Interviewer: The target is a DUF6197 family protein from Streptomyces, possibly a single domain of it: MTTVSPEQTASILTASADYIETHGWHQGSLRNPNGAVCAMGAITTIAPPDANRQTSAAERVALAALARYLDLKPEPGDTSPIAMNPGLLVSAWNDDAEDADQVITAMRHTAKDLLGGAQ

The starting minibinder is: MSELQKKQIKEVTKKLDKVEKLLYLAEGREPSDLENEEIKEEVTAFVEKASKLLTEAIEKAKEYGIDDPEIESKIEEYKKTLKEQINKYLNN

Structure prediction before any mutation:
Amino acid sequence: MTTVSPEQTASILTASADYIETHGWHQGSLRNPNGAVCAMGAITTIAPPDANRQTSAAERVALAALARYLDLKPEPGDTSPIAMNPGLLVSAWNDDAEDADQVITAMRHTAKDLLGGAQ
Amino acid sequence: MSELQKKQIKEVTKKLDKVEKLLYLAEGREPSDLENEEIKEEVTAFVEKASKLLTEAIEKAKEYGIDDPEIESKIEEYKKTLKEQINKYLNN
């Protein structure tokens, strides 16, 4: 049983931003043939796996923290039980972003906020 | 390739990209996690929405007459993944 701390979440988001900056930013799929990633793809790559080798709790918490920081909303009229899923929300936001800096900055600011970065 | 065909391919690709993400999120759960009814409902919704969206992508590709190897490859891949997830998680 792994409890995901704000410090671990901030570390994942910071490393995810660095990963995008280094490997390239992508919109659409999780990763393109050149290795560039979207925001969800970066977090998926960085977050440590659980013992079951599936989407980890660390990944889910990081996606939720980013979605919360950005105050992401579901598509209007979406009544699906997954409408508020952080992975889907972050993915849609990434694909509407203007450039990589918007995504990188959001991840870094979310990390700072988790660590009490009002200071 | 015409501008219309480029737009039609982009539309279908956008649907397939969403299918990829839905299937990935469903795969993030283990069969034992499904003992939790809320998690089971979530996985079911991912799989059902992925199935609906894949069907729509296939229908649009057919309607538009798309003959794109990359799109055909993605459709076949996601059909296979969806079938595996239905068997793994939704055991009728």

Designer: The structures and binding effects here are all computed predictions, and however believable, none has been measured.

Interviewer: What happens with Glu27 to His, in the binder's first helix?

Designer: Predicted affinity is about the same. Glutamate only grazes the target's Gln54, and histidine rests against it more fully, but that contact seems to add little. The starting design remains the running best.

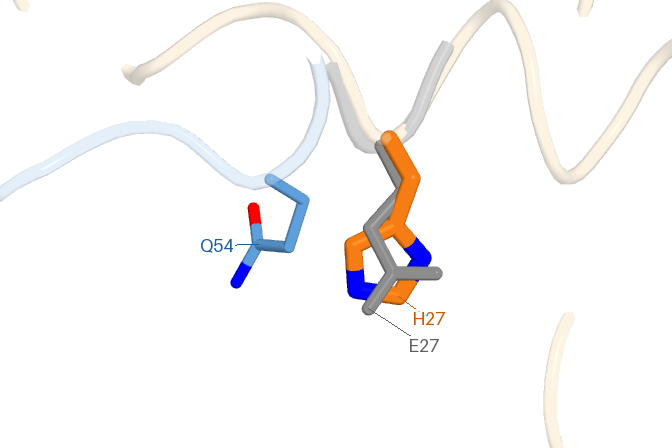
Glu27 to His beside the target's Gln54, with the old side chain gray, the new one orange and target residues blue. Here and below, any dashes link polar atoms that lie close in one sampled model; the text goes by what most predictions agree on, which may be fewer bonds.

Interviewer: And Lys88 to Arg, in the binder's fourth helix?

Designer: It is expected to make little difference, so it isn't kept. Neither side chain has a lasting contact with the target, and the positive charge is preserved.

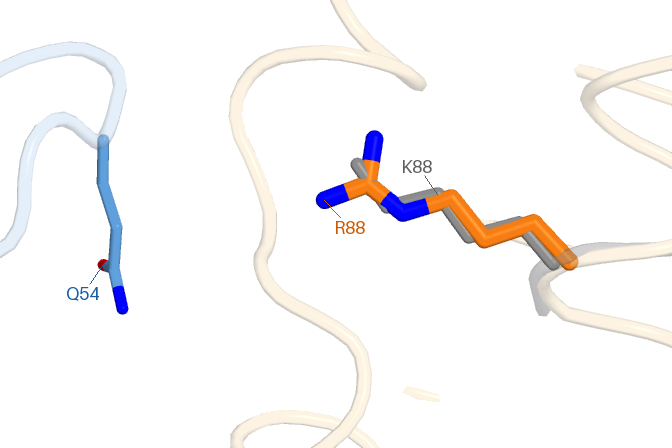
Lys88 to Arg, with the target's Gln54.

Interviewer: How about Leu22 to Pro, Glu27 to Gln and Lys49 to Asp together?

Designer: Predicted affinity is far lower. Gln27 settles against the target's Gln54, but position 22 loses the target's Leu88, and position 49, in the third helix, loses its faint contact. The binder's Tyr24 also gives up its hydrogen bond to the target's Thr44. I suspect the proline, which tends to disrupt helices, though this design can't separate the swaps.

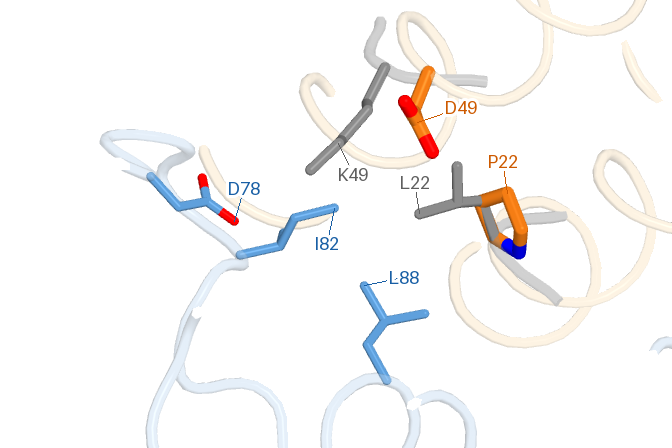
Lys49 to Asp and Leu22 to Pro, with the target's Asp78, Ile82 and Leu88.

Interviewer: What does Tyr24 to His do?

Designer: That swap is expected to help, and it becomes the running best. Tyrosine, on the first helix, lies against the target's Leu30, Met40, Thr44 and Glu59, hydrogen bonding to the last two. Histidine keeps those bonds and all the packing except against Glu59, while the binder's Lys21 gains contact with the target's Met40. The smaller ring may fit more comfortably while still satisfying its polar partners.

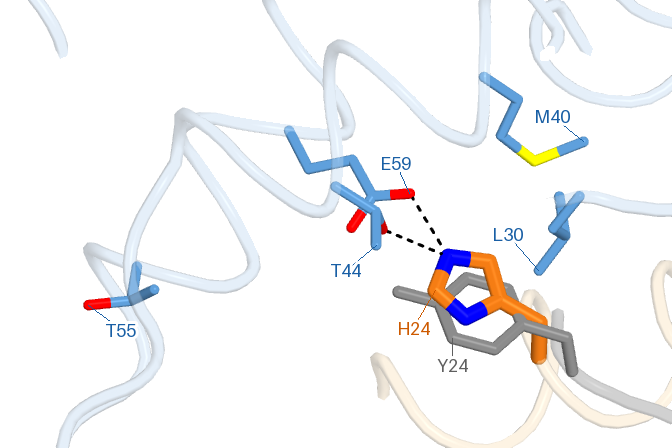
Tyr24 to His among the target's Leu30, Met40, Thr44, Thr55 and Glu59.

Interviewer: With His24 in place, what about Glu20 to Arg?

Designer: Predicted affinity drops. Glu20 sits against the target's Ser29 and Leu30 and hydrogen bonds to the Leu30 backbone, whereas arginine just brushes Leu30. A carboxylate can accept a bond from a backbone amide and arginine's side chain cannot, which probably explains the loss.

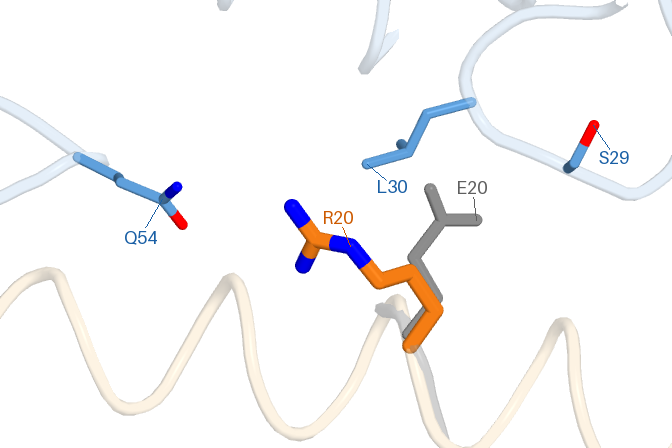
Glu20 to Arg near the target's Ser29, Leu30 and Gln54.

Interviewer: Suppose the swaps are Glu20 to Tyr, Leu22 to Met and Arg29 to Tyr.

Designer: Together they are expected to hurt. Tyr20 touches the target's Leu30 without the backbone bond, and Met22 hardly reaches the target's Leu88. In the binder's loop, Tyr29 ends the closeness of like charges between Arg29 and the target's Arg60, but only skims the target's Arg53. The missing bond is a plausible cause, though any of the swaps could contribute.

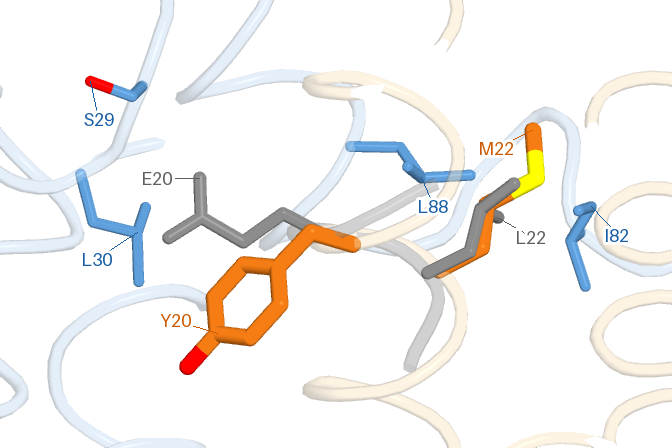
Glu20 to Tyr and Leu22 to Met, with the target's Ser29, Leu30, Ile82 and Leu88.

Interviewer: What comes of Arg29 to Asn, Glu30 to Leu and Glu42 to Gln?

Designer: Predicted affinity holds roughly steady, and the running best stays. Asn29 leaves the target's Arg60, and Leu30 in the binder's loop leans on the target's Asn52 and Arg53. On the third helix, position 42 trades a hydrogen bond to the target's Asn85 for contact with its Ile82. Gains and losses may cancel, or each may be small.

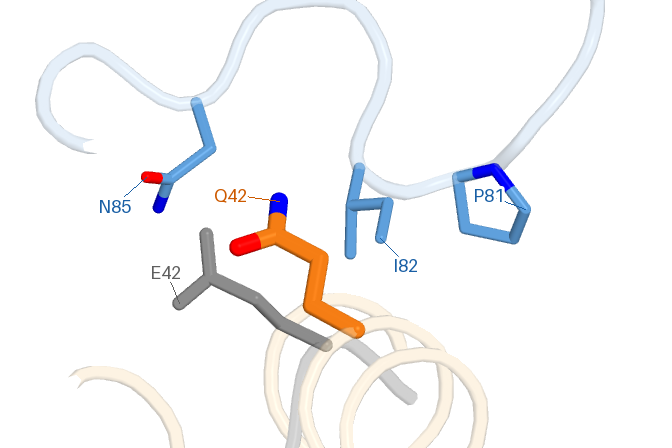
Glu42 to Gln beside the target's Pro81, Ile82 and Asn85.

Interviewer: And Asp17 to Leu, Leu22 to Asn and Glu41 to Ser?

Designer: That design is expected to hurt a great deal. Leu17 stays against the target's Gly28 and Ser29 but lacks aspartate's bond to the Ser29 backbone, and the binder's Glu20 loses its backbone bond too. Polar Asn22 scarcely meets the target's Ile82 and Leu88, and short Ser41 recedes from the target's Pro81. Polar and hydrophobic contacts weaken together, so no single swap takes the blame.

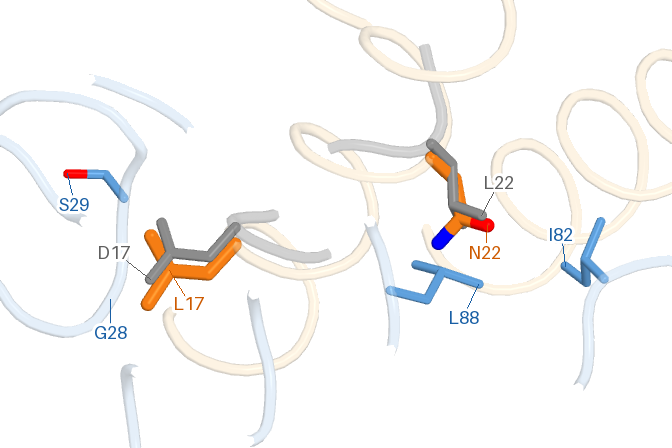
Asp17 to Leu and Leu22 to Asn, with the target's Gly28, Ser29, Ile82 and Leu88.

Interviewer: What about Phe46 to His, on the third helix?

Designer: Predicted affinity is lower. Phenylalanine covers the target's Ile82, Asn85 and Leu88, while histidine misses Leu88. This largely hydrophobic patch seems to prefer a nonpolar ring. A new salt bridge between the binder's Glu30 and the target's Arg53 evidently doesn't compensate.

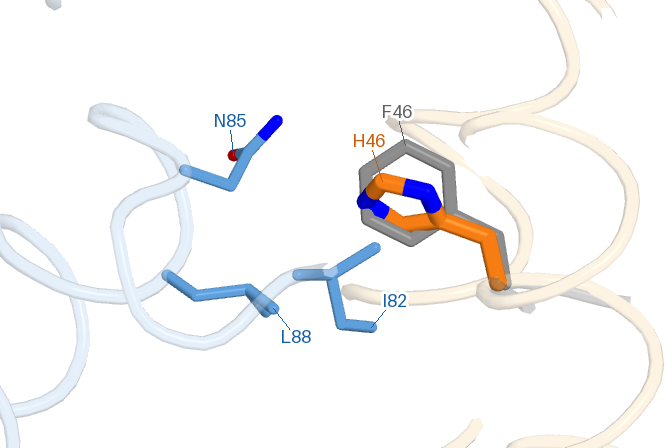
Phe46 to His against the target's Ile82, Asn85 and Leu88.

Interviewer: How does Glu20 to Leu fare?

Designer: It is expected to hurt. Leucine makes only glancing contact with the target's Ser29 and Leu30 and cannot bond to the backbone. Arginine, tyrosine and leucine all lose that bond, which suggests this position needs a well-placed acceptor more than bulk.

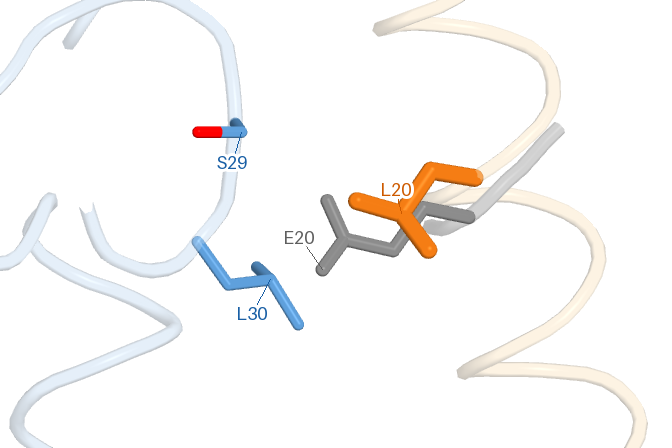
Glu20 to Leu beside the target's Ser29 and Leu30.

Interviewer: What happens with Gly28 to Leu, Arg29 to Tyr and Asp33 to Glu?

Designer: Predicted affinity rises, making this the running best. Gly28, ending the first helix, offers only a backbone hydrogen bond to the target's Arg60, whereas leucine lays a side chain against the target's Glu59 and Arg60. Tyr29 rests on Arg60 without the former charge repulsion. On the second helix, the longer Glu33 moves its salt bridge from the target's Arg53 to Arg60. All three plausibly suit that arginine, but they share the credit.

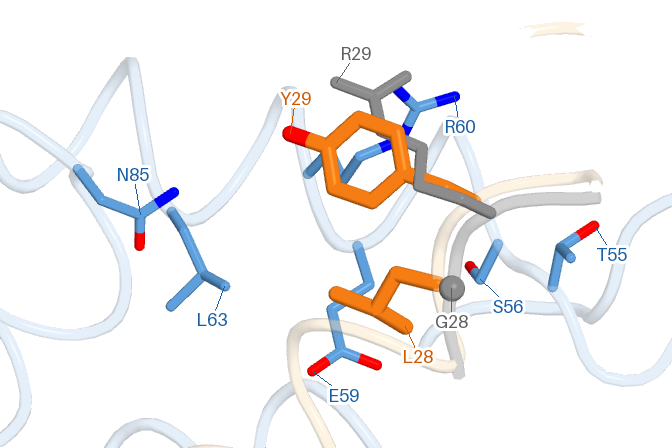
Gly28 to Leu and Arg29 to Tyr, with the target's Thr55, Ser56, Glu59, Arg60, Leu63 and Asn85.

Interviewer: From that design, what does Tyr29 to Asn do?

Designer: It is expected to hurt. The ring's contact with the target's Arg60 gives way to light touches on Arg60 and Thr55. Aromatic rings stack well with arginine, so tyrosine appears to offer more than the removal of a positive charge. It may need its new neighbors, since the earlier Tyr29 doesn't sit on Arg60.

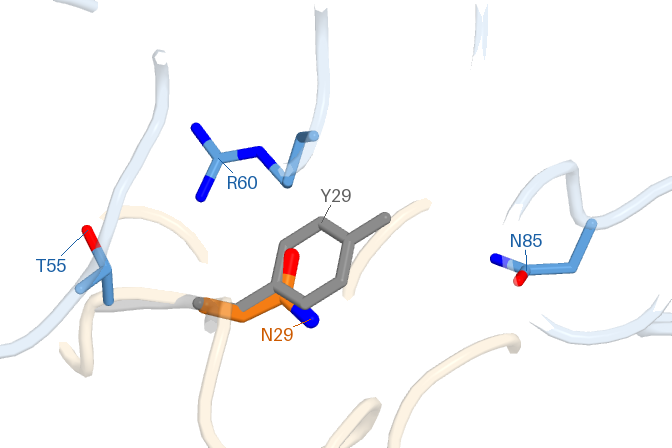
Tyr29 to Asn near the target's Thr55, Arg60 and Asn85.

Interviewer: And Pro31 to Asp, at the start of the second helix?

Designer: Predicted affinity falls. Proline has no persistent target contact and aspartate merely grazes the target's Arg53, so direct contacts don't explain it. Proline's rigidity may help position its neighbors: without it, the binder's Glu30 lies near the target's similarly charged Asp50.

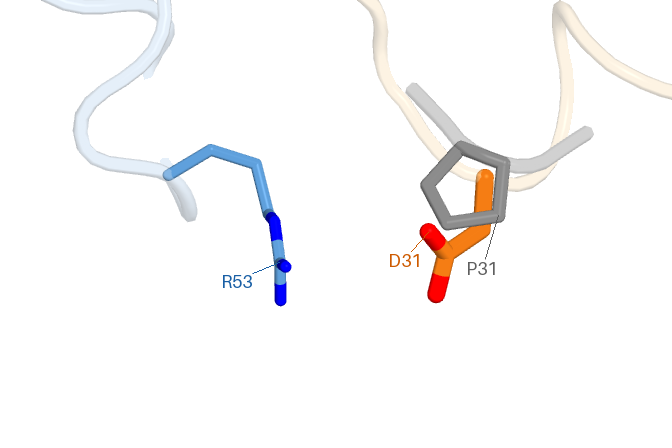
Pro31 to Asp near the target's Arg53.

Interviewer: What about Asp17 to Asn?

Designer: Predicted affinity hardly moves, so Asp17 stays. Asparagine still lies against the target's Gly28 and Ser29 but drops the bond to the Ser29 backbone, which therefore looks dispensable. The binder's Glu30 again nears the target's Asp50, here also bonding to its Thr55, so that approach alone needn't be costly.

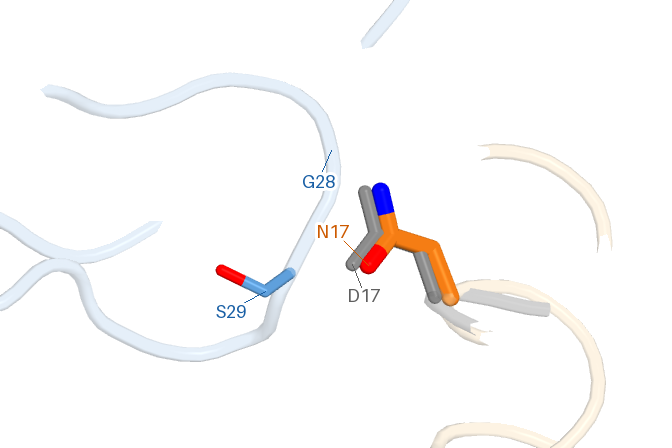
Asp17 to Asn beside the target's Gly28 and Ser29.

Interviewer: Suppose Asp17 to Asn comes with Glu27 to Ser and Phe46 to Tyr.

Designer: The combination is expected to hurt. Asn17 behaves as before, and Ser27, like glutamate, is only marginally in contact. Tyr46 gains a hydrogen bond to the target's Asn85 but loses the target's Leu88. Since Asn17 alone is neutral, suspicion falls on the other swaps, especially the more polar ring.

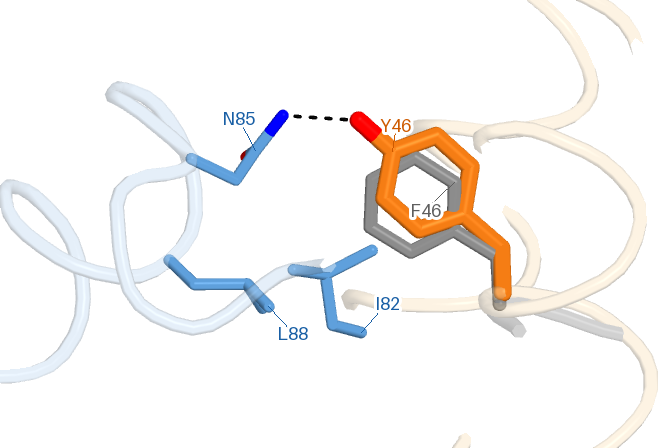
Phe46 to Tyr against the target's Ile82, Asn85 and Leu88.

Interviewer: How about Phe46 to Tyr with Lys49 to Glu and Ser51 to Ala?

Designer: This gives lower predicted affinity. Tyr46 again bonds to the target's Asn85 and leaves its Leu88. Glu49 moves against the target's Ile82, while position 51 stays clear of the interface. The binder's Glu42 loses its bond to Asn85, its Ala45 loses the target's Pro81, and its Asp17 loses the backbone bond. Tyrosine may be displacing the third helix slightly.

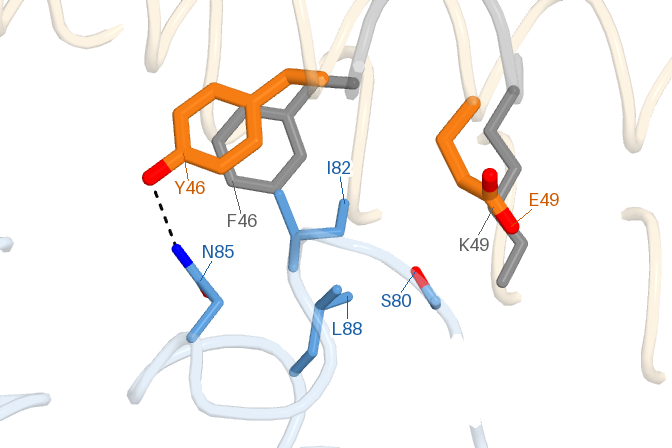
Phe46 to Tyr and Lys49 to Glu, with the target's Ser80, Ile82, Asn85 and Leu88.

Interviewer: And Lys49 to Glu alone?

Designer: It is expected to neither help nor hurt, and isn't kept. Glutamate meets the target's Ile82 more fully than lysine does. That points toward Tyr46 in the previous design, although Ala51 is never isolated. Here too, Ala45 loses the target's Pro81 and position 46 loses its Leu88, so those lost contacts can't wholly explain the earlier drops.

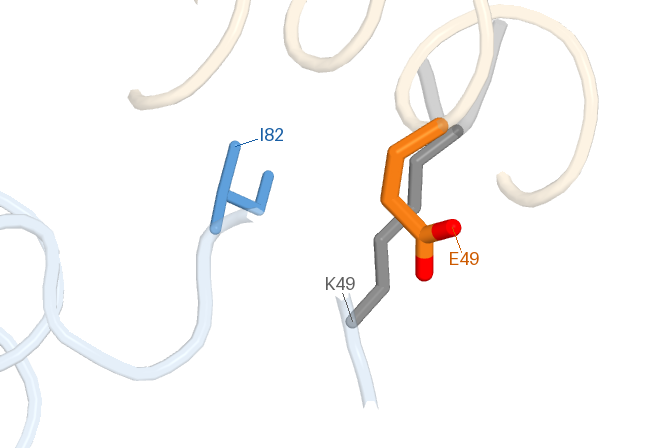
Lys49 to Glu beside the target's Ile82.

Interviewer: Which design is best overall?

Designer: The one carrying Tyr24 to His, Gly28 to Leu, Arg29 to Tyr and Asp33 to Glu. Its predicted affinity is far higher than the starting design's, and its interface is modelled with confidence.

Its sequence is: MSELQKKQIKEVTKKLDKVEKLLHLAELYEPSELENEEIKEEVTAFVEKASKLLTEAIEKAKEYGIDDPEIESKIEEYKKTLKEQINKYLNN

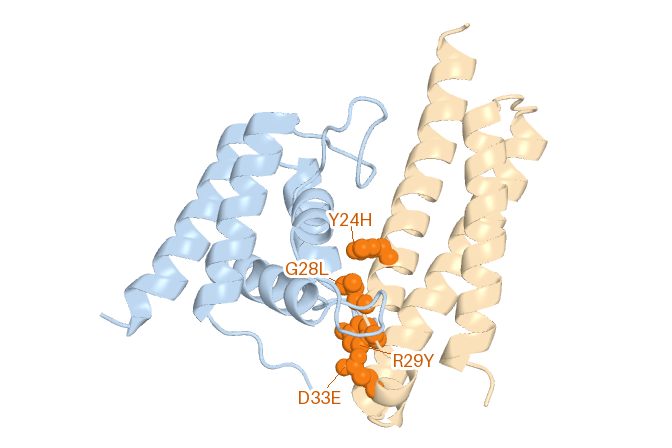
The whole final complex, with the target pale blue, the binder pale orange and side chains that differ from the start as orange spheres.

Interviewer: What does this target want from a binder?

Designer: On the binder's first helix, the predictions favor an acceptor like Glu20 for the target's Leu30 backbone, and a compact polar ring, His24, for the target's Thr44 and Glu59. The binder's Leu22 and Leu25 cover the target's hydrophobic surface around Leu88. Lys21, never varied, bonds to the target's Gly28 and Ser91 and forms a salt bridge with its Asp95.

Around the target's Arg60, they favor a hydrophobic residue at binder position 28, an aromatic at 29 and a long acidic side chain at 33, taken together. On the third helix, they favor nonpolar Phe46 against the target's Ile82 and Leu88. Binder positions 17, 27, 49 and 88 tolerate some change.

They argue against replacing Glu20 or Pro31, shrinking Tyr29 and making the ring at 46 more polar. Proline or a polar residue at 22 also looks risky, though that evidence comes only from combined swaps.